Side-chain swaps in a minibinder against a Gynuella sunshinyii sulfate permease

Target, from an MFS-superfamily sulfate permease or related transporter (possibly a single domain): MGNTFNVPCPEMMGINNVDEIKNLLTEAIDSHSDIALQLASVNKIDTTAVQLLIALKQKLESQNNRLILSEPSEQVLKVVKLLGVNTLLGLVD

Starting binder, 92 residues: SLDLWEKFDLKGLEEAEEIVSDVDDDVDKVIDKLEEQAKELEKAGVFPEPVKRFKEKIKEAKGMPKEEKREAKKFLVGFLGLLIMLLRMAQQ

A model of the two together, with the target as the first chain:
């Protein structure tokens, strides 16, 4: 029954590598499964990357799949909380 | 349906940059324009927590020295882009 596609995320996620992030997430979306983003190594994240995560979540929900933000680093948690989108992304304090 | 990423072109960020484009060379005027946008977003009543954070960050930026204000402006324009994207999602 349902498989999960795991994505190891790069240490930096933002406007300077948005095409790399899009390519990585496109492969995951094409799996047509739940997607787990491995976020433990992410040291820097900006508003562009957060937009991509929210877009990914919306796309997956339209496919009846889940976005799982796995082991979010302190930096990821700080930025999504600063932007007020932690709950929308399925993250708690 | 079609690949979301083929259609994703940062429309929210592009709109945010367009909104401030006529004052982009004056960081204080950009921040004032962003504050006007925050008031409009608050009236819409969608996603109140991100809008609250946006307002808080604008207030913080207004008190910064000019160089810090320029870095805050870059962040805030990106934040406005995110809010525009959220608003579009709520309207679908």
């Amino acid at each position: 029954m349902g498989n999960t596609f795991n994505v190891p995320c790069p240490e930096m996620m933002g406007i300077n590598n948005v095409d790399e992030i899009k390519n990585l997430l496109t492969e995951a979306i094409d799996s047509h499964s739940d997607i787990a983003l491995q976020l433990a190594s992410v040291n820097k994240i900006d508003t562009t990357a957060v937009q991509l995560l929210i877009a990914l979540k919306q796309k997956l929900e339209s496919q009846n799949n889940r976005l799982i933000l796995s082991e979010p680093s302190e930096q990821v948690l700080k930025v999504v909380k600063l932007l007020g989108v932690n709950t929308l992304l399925g993250l708690v304090d | 349906s079609l690949d979301l990423w083929e259609k994703f072109d940062l429309k929210g960020l592009e709109e945010a940059e367009e909104i401030v484009s006529d004052v982009d060379d004056d960081v204080d005027k950009v921040i004032d324009k962003l504050e006007e946008q925050a008031k409009e977003l608050e009236k819409a009543g969608v996603f109140p927590e991100p809008v609250k954070r946006f307002k808080e960050k604008i207030k913080e930026a207004k008190g910064m020295p000019k160089e810090e204000k320029r870095e805050a402006k870059k962040f805030l324009v990106g934040f406005l882009g995110l809010l525009i994207m959220l608003l579009r999602m709520a309207q679908q």

The site was largely helical. Binder helix 1 lay against target K22, L25, I29, L52, A55 and K59, while helices 3 and 4 met target T47, Q51, I54, Q58 and the stretch from L82 to L88. All structures and binding outcomes were computed, not measured. Each design was built on and compared with the template, the best sequence up to that point. Below, swapped residues belong to the binder and their partners to the target; both chains have an L82.

Design 1 combined L2M, W5S, R53Y and L82F. L2 had grazed K59, W5 had rested on K22, L25, I29 and L52, R53 on target L82 and L83, and binder L82 on Q51 and L83. The design was predicted to bind much more weakly. It found no reliable pose, leaving the cause unresolved.

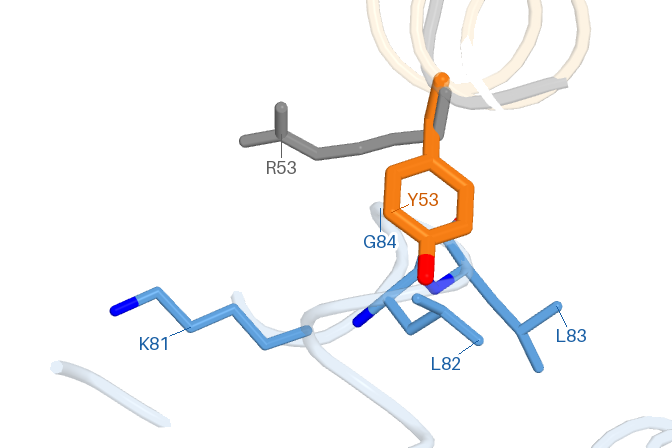
R53Y laid onto the template's pose near target L82 and L83, with the old side chain gray, the new one orange and target residues blue. Here and below, any dashes link polar atoms that lie close in one sampled model; a bond that most other predictions lack is treated as absent in the text.

Design 2 carried W5F at that same hydrophobic patch, L13R where leucine had grazed I15, and R88K at a position without steady contact. Predicted binding was about the same, and the template stayed. F5 kept L25, I29 and L52, while R13 only brushed I15 and T48. The smaller ring appeared an adequate substitute for tryptophan.

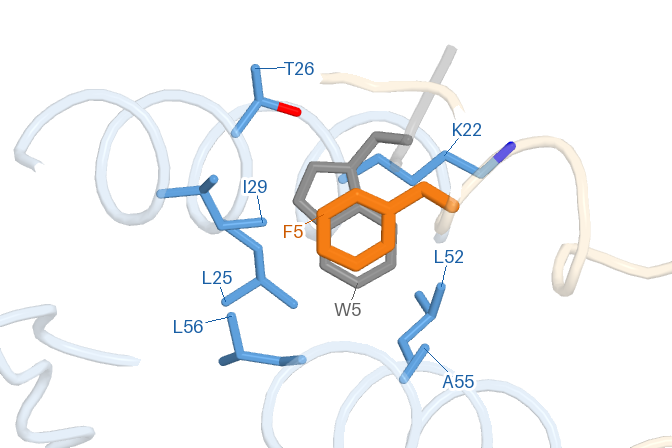
W5F beside target L25, I29 and L52.

Design 3 joined D3S and V23D, at loop positions without steady contacts, to R53E and L82F, both formerly against L83. Much weaker binding was predicted. E53 shifted from target L82 toward G84, and F82 spread onto V50, I54 and V85, while binder M85 lost I54. The larger ring may have displaced its neighbor.

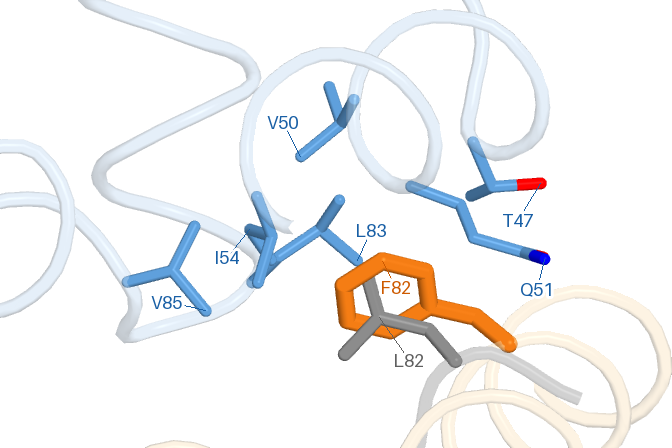
L82F among target V50, Q51, I54, L83 and V85.

In design 4, S1Y and G81Q replaced residues that had grazed K59 and Q51, respectively, while R53E and L82A altered the packing on L83. It was predicted to bind far more weakly. No dependable pose emerged, although alanine would be expected to cover L83 less well than leucine.

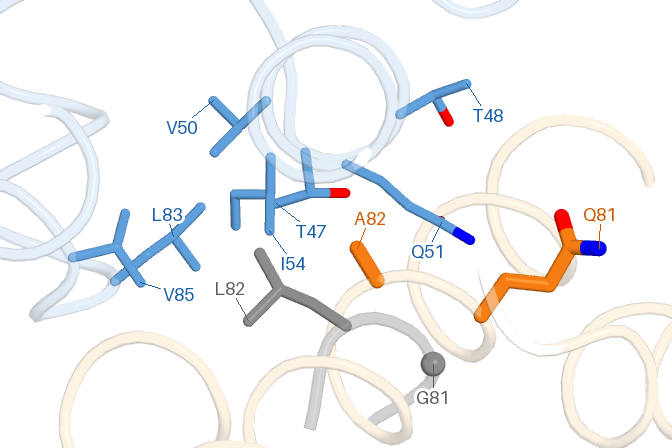
L82A and G81Q near target Q51, I54 and L83.

Design 5 made S1W near K59, D3H at a position with no steady partner, and F79R where phenylalanine had packed on L83. The prediction was for much weaker binding, without a trustworthy pose. Placing a charge against a leucine was one plausible cost.

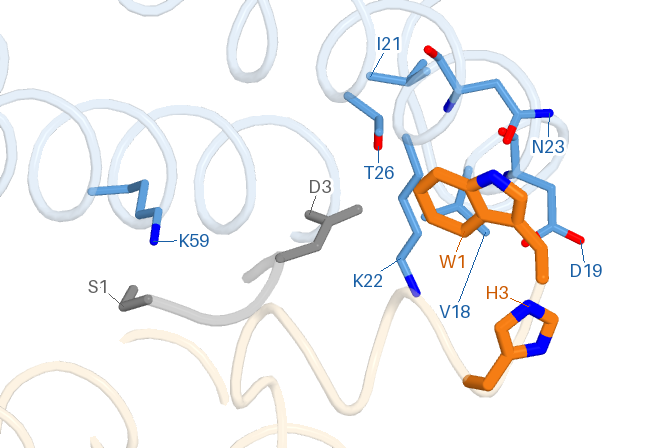
S1W and D3H laid onto the template's pose near target K22, T26 and K59.

Design 6 comprised L4M, W5S, P50S and R53M. L4 had touched A55 and K59, W5 the patch around L25, P50 had met G84 and V85, and R53 target L82 and L83. This design was predicted to bind more weakly. S5 made no steady contact, M4 moved to K22 and T26, and binder F8 reached L25 and I29. S50 hydrogen-bonded to the L83 backbone, and M53 kept only target L82. The rearrangement probably compensated only partly for the missing ring.

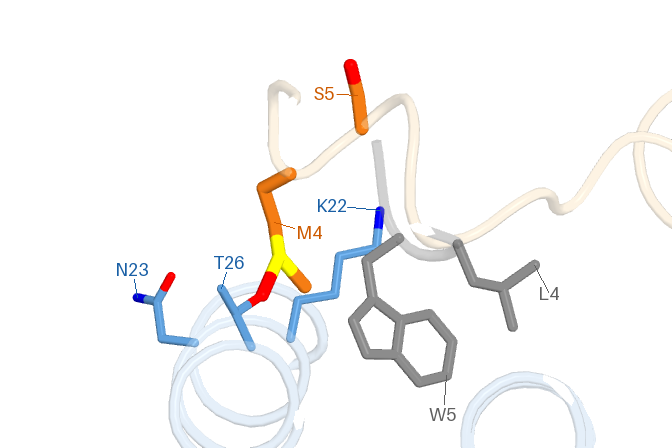
W5S and L4M near target K22 and T26, with the old binder laid onto the new pose.

Design 7 applied P50L, R53E and L82F to residues that had faced the target's L82 to V85 stretch, and I84V to one without steady contact. It was predicted to bind much more weakly and had no credible pose. It shared R53E and L82F with design 3, casting suspicion on that pair without separating them.

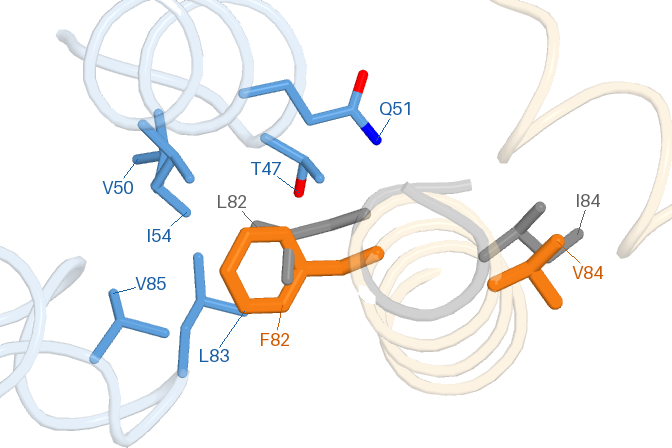
L82F and I84V near target Q51, I54 and L83.

Design 8 brought together W5F, D9V, L13R and R53K. W5 had covered the L25 patch, D9 had lacked a steady partner, L13 had grazed I15, and R53 had lain on target L82 and L83. It was predicted to bind more tightly and became the template. F5 moved to A55 and K59, V9 packed on Q51, R13 hydrogen-bonded to T48, and K53 kept arginine's partners. Since W5F and L13R had accompanied no gain in design 2, trading a charge for a small hydrophobic group at position 9 may have helped helix 1 settle, though R53K could also have contributed.

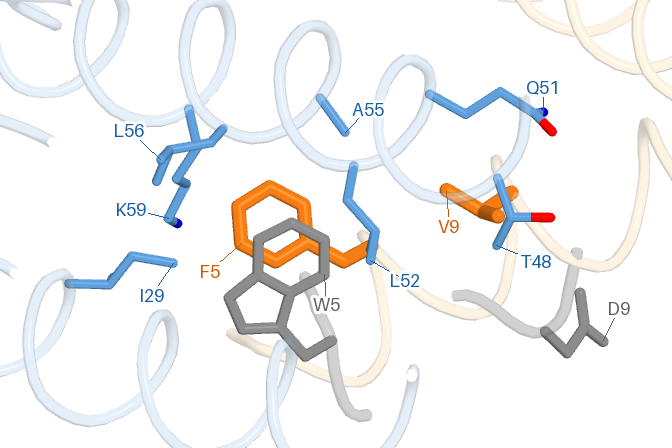
W5F and D9V near target Q51, A55 and K59, with the old binder laid onto the new pose.

Design 9 introduced F5M, E6R, K53G and M85L. F5 had touched A55 and K59, E6 had formed a salt bridge with K22, K53 had covered target L82 and L83, and M85 had met Q51 and I54. Predicted binding became much weaker. M5 lay on A55 and L56, R6 put a positive charge beside K22, G53 barely reached the target, and L85 lost I54. Repulsion and thinner packing likely both counted.

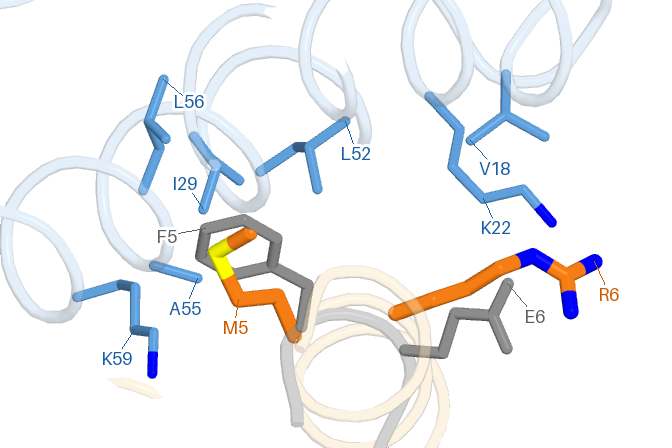
F5M and E6R near target K22, A55 and L56.

Design 10 contained L2E, G12S, F79M and G81A. L2 had packed on K22 and F79 on L83, G81 had grazed Q51, and G12 had made no steady contact. Tighter binding was predicted, and all four swaps entered the template. S12 hydrogen-bonded to Q51, and binder R13 gained hydrogen bonds to T47 and Q51. M79 kept L83, whereas E2 and A81 made only light contact. The polar network was a likely benefit, and replacing glycines may have steadied the helices.

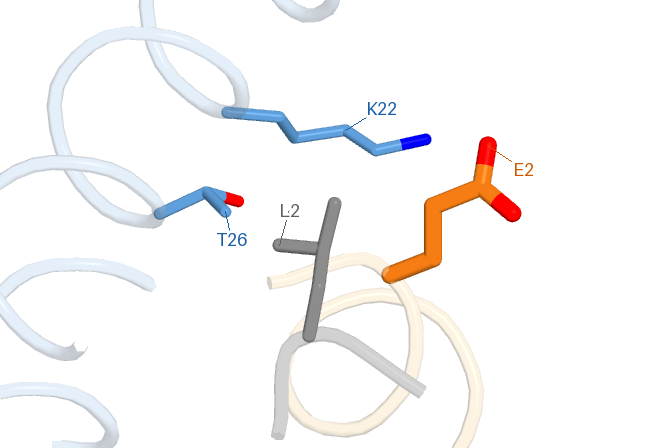
L2E beside target K22 and T26.

Design 11 made L4I against A55 and K59, L10F at a position without steady contact, and E49T against G84. It was predicted to bind more tightly, making it the new template. I4 and T49 kept their partners, and F10 reached V18. Binder F5 now packed on L25 and I29, and D3 formed a salt bridge with K22. Fuller hydrophobic coverage by helix 1 probably helped, although no swap was isolated.

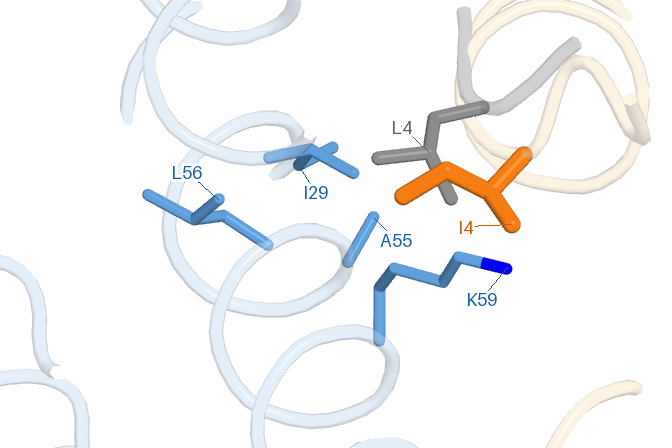
L4I beside target A55 and K59.

Design 12 combined T49V, P50E, L82W and M89F. T49 had touched G84, P50 had skimmed L83 to V85, binder L82 had met Q51 and L83, and M89 had lain on I54 and Q58. The design was predicted to bind more weakly. F89 kept its partners and W82 reached I54, V85 and L88, but binder positions 49, 50 and 53 lost their contacts. The bulky indole may have pushed helix 3 away.

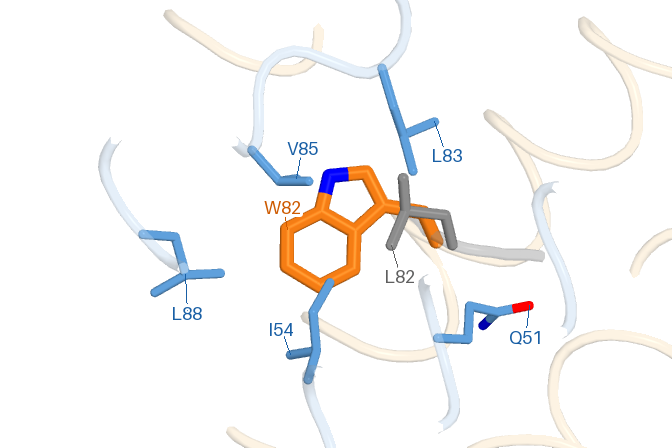
L82W among target I54, L83, V85 and L88.

Design 13 carried D3F, I4L, F5G and A81V. D3 had paired with K22, I4 had touched A55 and K59, F5 had spanned the L25 patch, and A81 had made a backbone hydrogen bond with Q51. Far weaker binding was predicted. F3 and V81 packed on their old partners, L4 and G5 barely made contact, and binder S12 lost its bond to Q51. Uncovering the hydrophobic patch was probably a major cost.

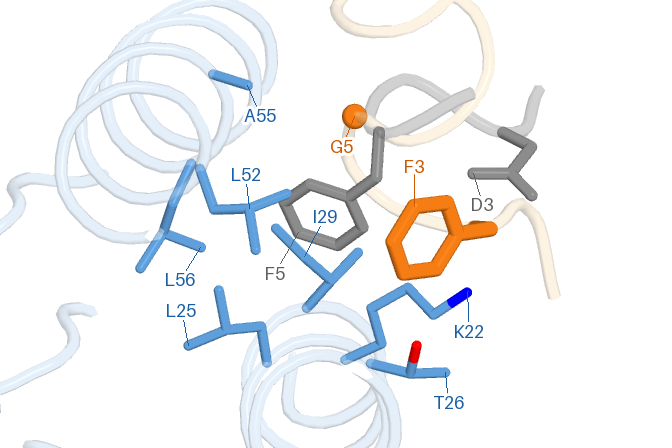
F5G and D3F near target K22, L25, I29 and L52.

Design 14 changed helix 4 through F75A, L82H and M89N. F75 had packed on target T47, L82 and L83, binder L82 on Q51 and L83, and M89 on I54 and Q58. It was predicted to bind much more weakly. A75 lost contact, N89 kept only Q58, and binder K53 left both target leucines. H82 hydrogen-bonded to the L83 backbone, which apparently did not repay the lost packing.

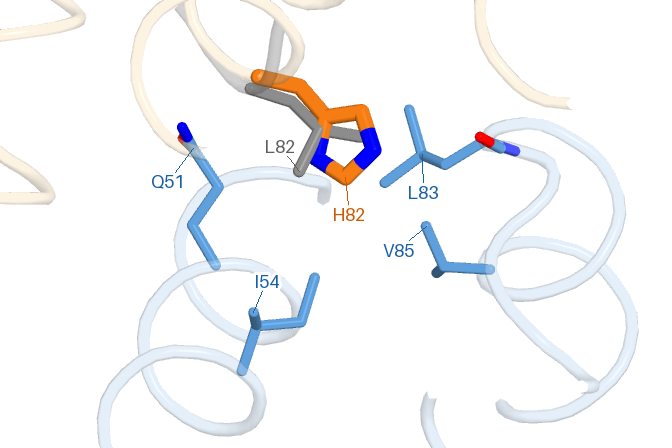
L82H near target Q51, L83 and V85.

In design 15, D3H replaced the salt-bridge partner of K22, while M79R and L82N replaced residues packed on L83. Binding was predicted to be much weaker. H3 had no steady contact, R79 hydrogen-bonded to the backbone of target L82, and N82 to Q51. Binder T49 and K53 lost their packing, suggesting that polar groups suited the surface around L83 poorly.

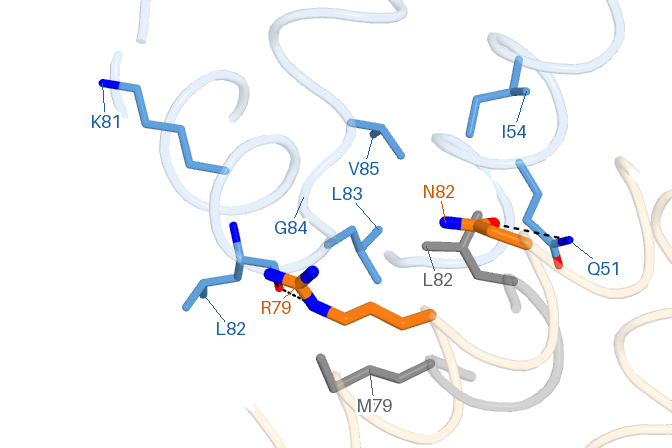
L82N and M79R near target Q51, L82 and L83.

Design 16 comprised F5M, F8Q, S12P and F75V. F5 had filled the L25 patch, F8 had grazed Q51, S12 had hydrogen-bonded to it, and F75 had covered target T47, L82 and L83. The result was weaker predicted binding. Q8 gained hydrogen bonds with Q51 and Q58, but M5 missed I29 and A55, and P12 and V75 made only glancing contact. Losing the rings at 5 and 75 and putting proline in a helix probably outweighed the new bonds.

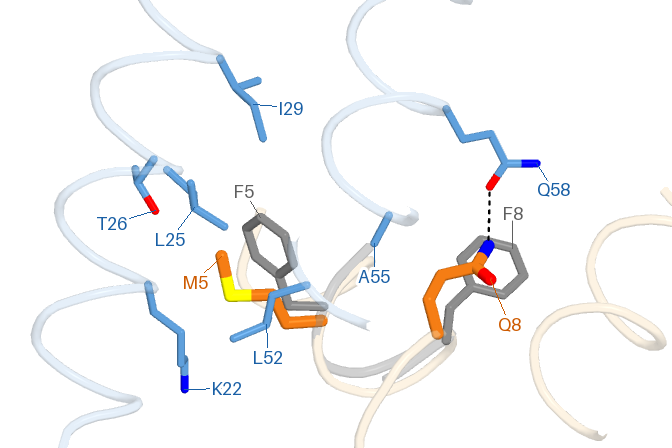
F5M and F8Q near target L25, L52, A55 and Q58.

Design 17 made R13S, T49H and K53W. R13 had hydrogen-bonded to T47, T48 and Q51, T49 had touched G84, and K53 had packed on target L82 and L83. It was predicted to bind far more weakly. S13 kept only Q51 and H49 lost contact, while W53 hydrogen-bonded to the backbone of target L82 and shifted onto G84. Serine was presumably too short to sustain arginine's network.

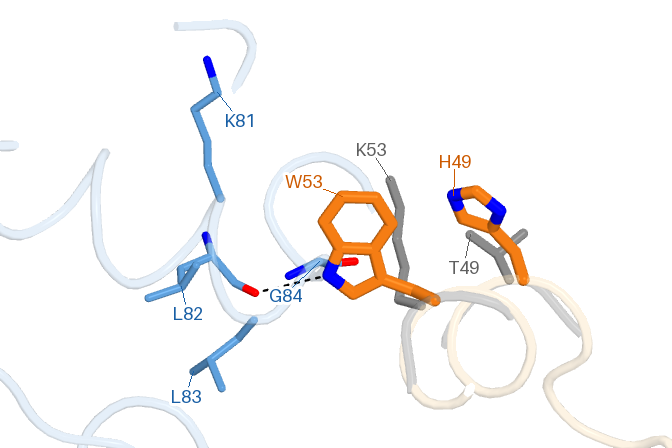
K53W and T49H near target L82, L83 and G84, with the old binder laid onto the new pose.

Design 11 was the best overall, with a confidently modelled interface and much tighter predicted binding than the start. It carried the swaps of designs 8, 10 and 11: SEDIFEKFVFKSREEAEEIVSDVDDDVDKVIDKLEEQAKELEKAGVFPTPVKKFKEKIKEAKGMPKEEKREAKKFLVGMLALLIMLLRMAQQ

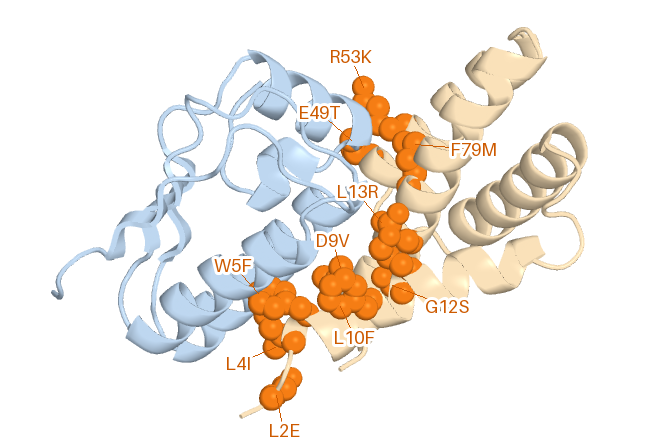
The final complex, with the target pale blue, the binder pale orange and side chains that differ from the start as orange spheres.

The predictions favored two hydrophobic contact areas with a polar network between them, though swaps always came in groups and individual roles remain inferred. On binder helix 1, they favored an aromatic ring at 5 over target L25, I29 and L52, flanked by nonpolar I4, V9 and F10. Binder S12 and the long R13 supplied hydrogen bonds to target T47, T48 and Q51, and an acidic residue such as D3 suited target K22.

Around target L83, the predictions favored phenylalanine at binder position 75, methionine or phenylalanine at 79, leucine at 82, and lysine or arginine at 53, whose long stems can lie on leucines. Binder M85 and M89 covered target I54. They disfavored designs that shrank 5, 13 or 75, put a positive charge beside target K22 or at binder 79, or replaced binder L82 with anything tried, whether larger, smaller or polar. New hydrogen bonds did not rescue designs that gave up this packing.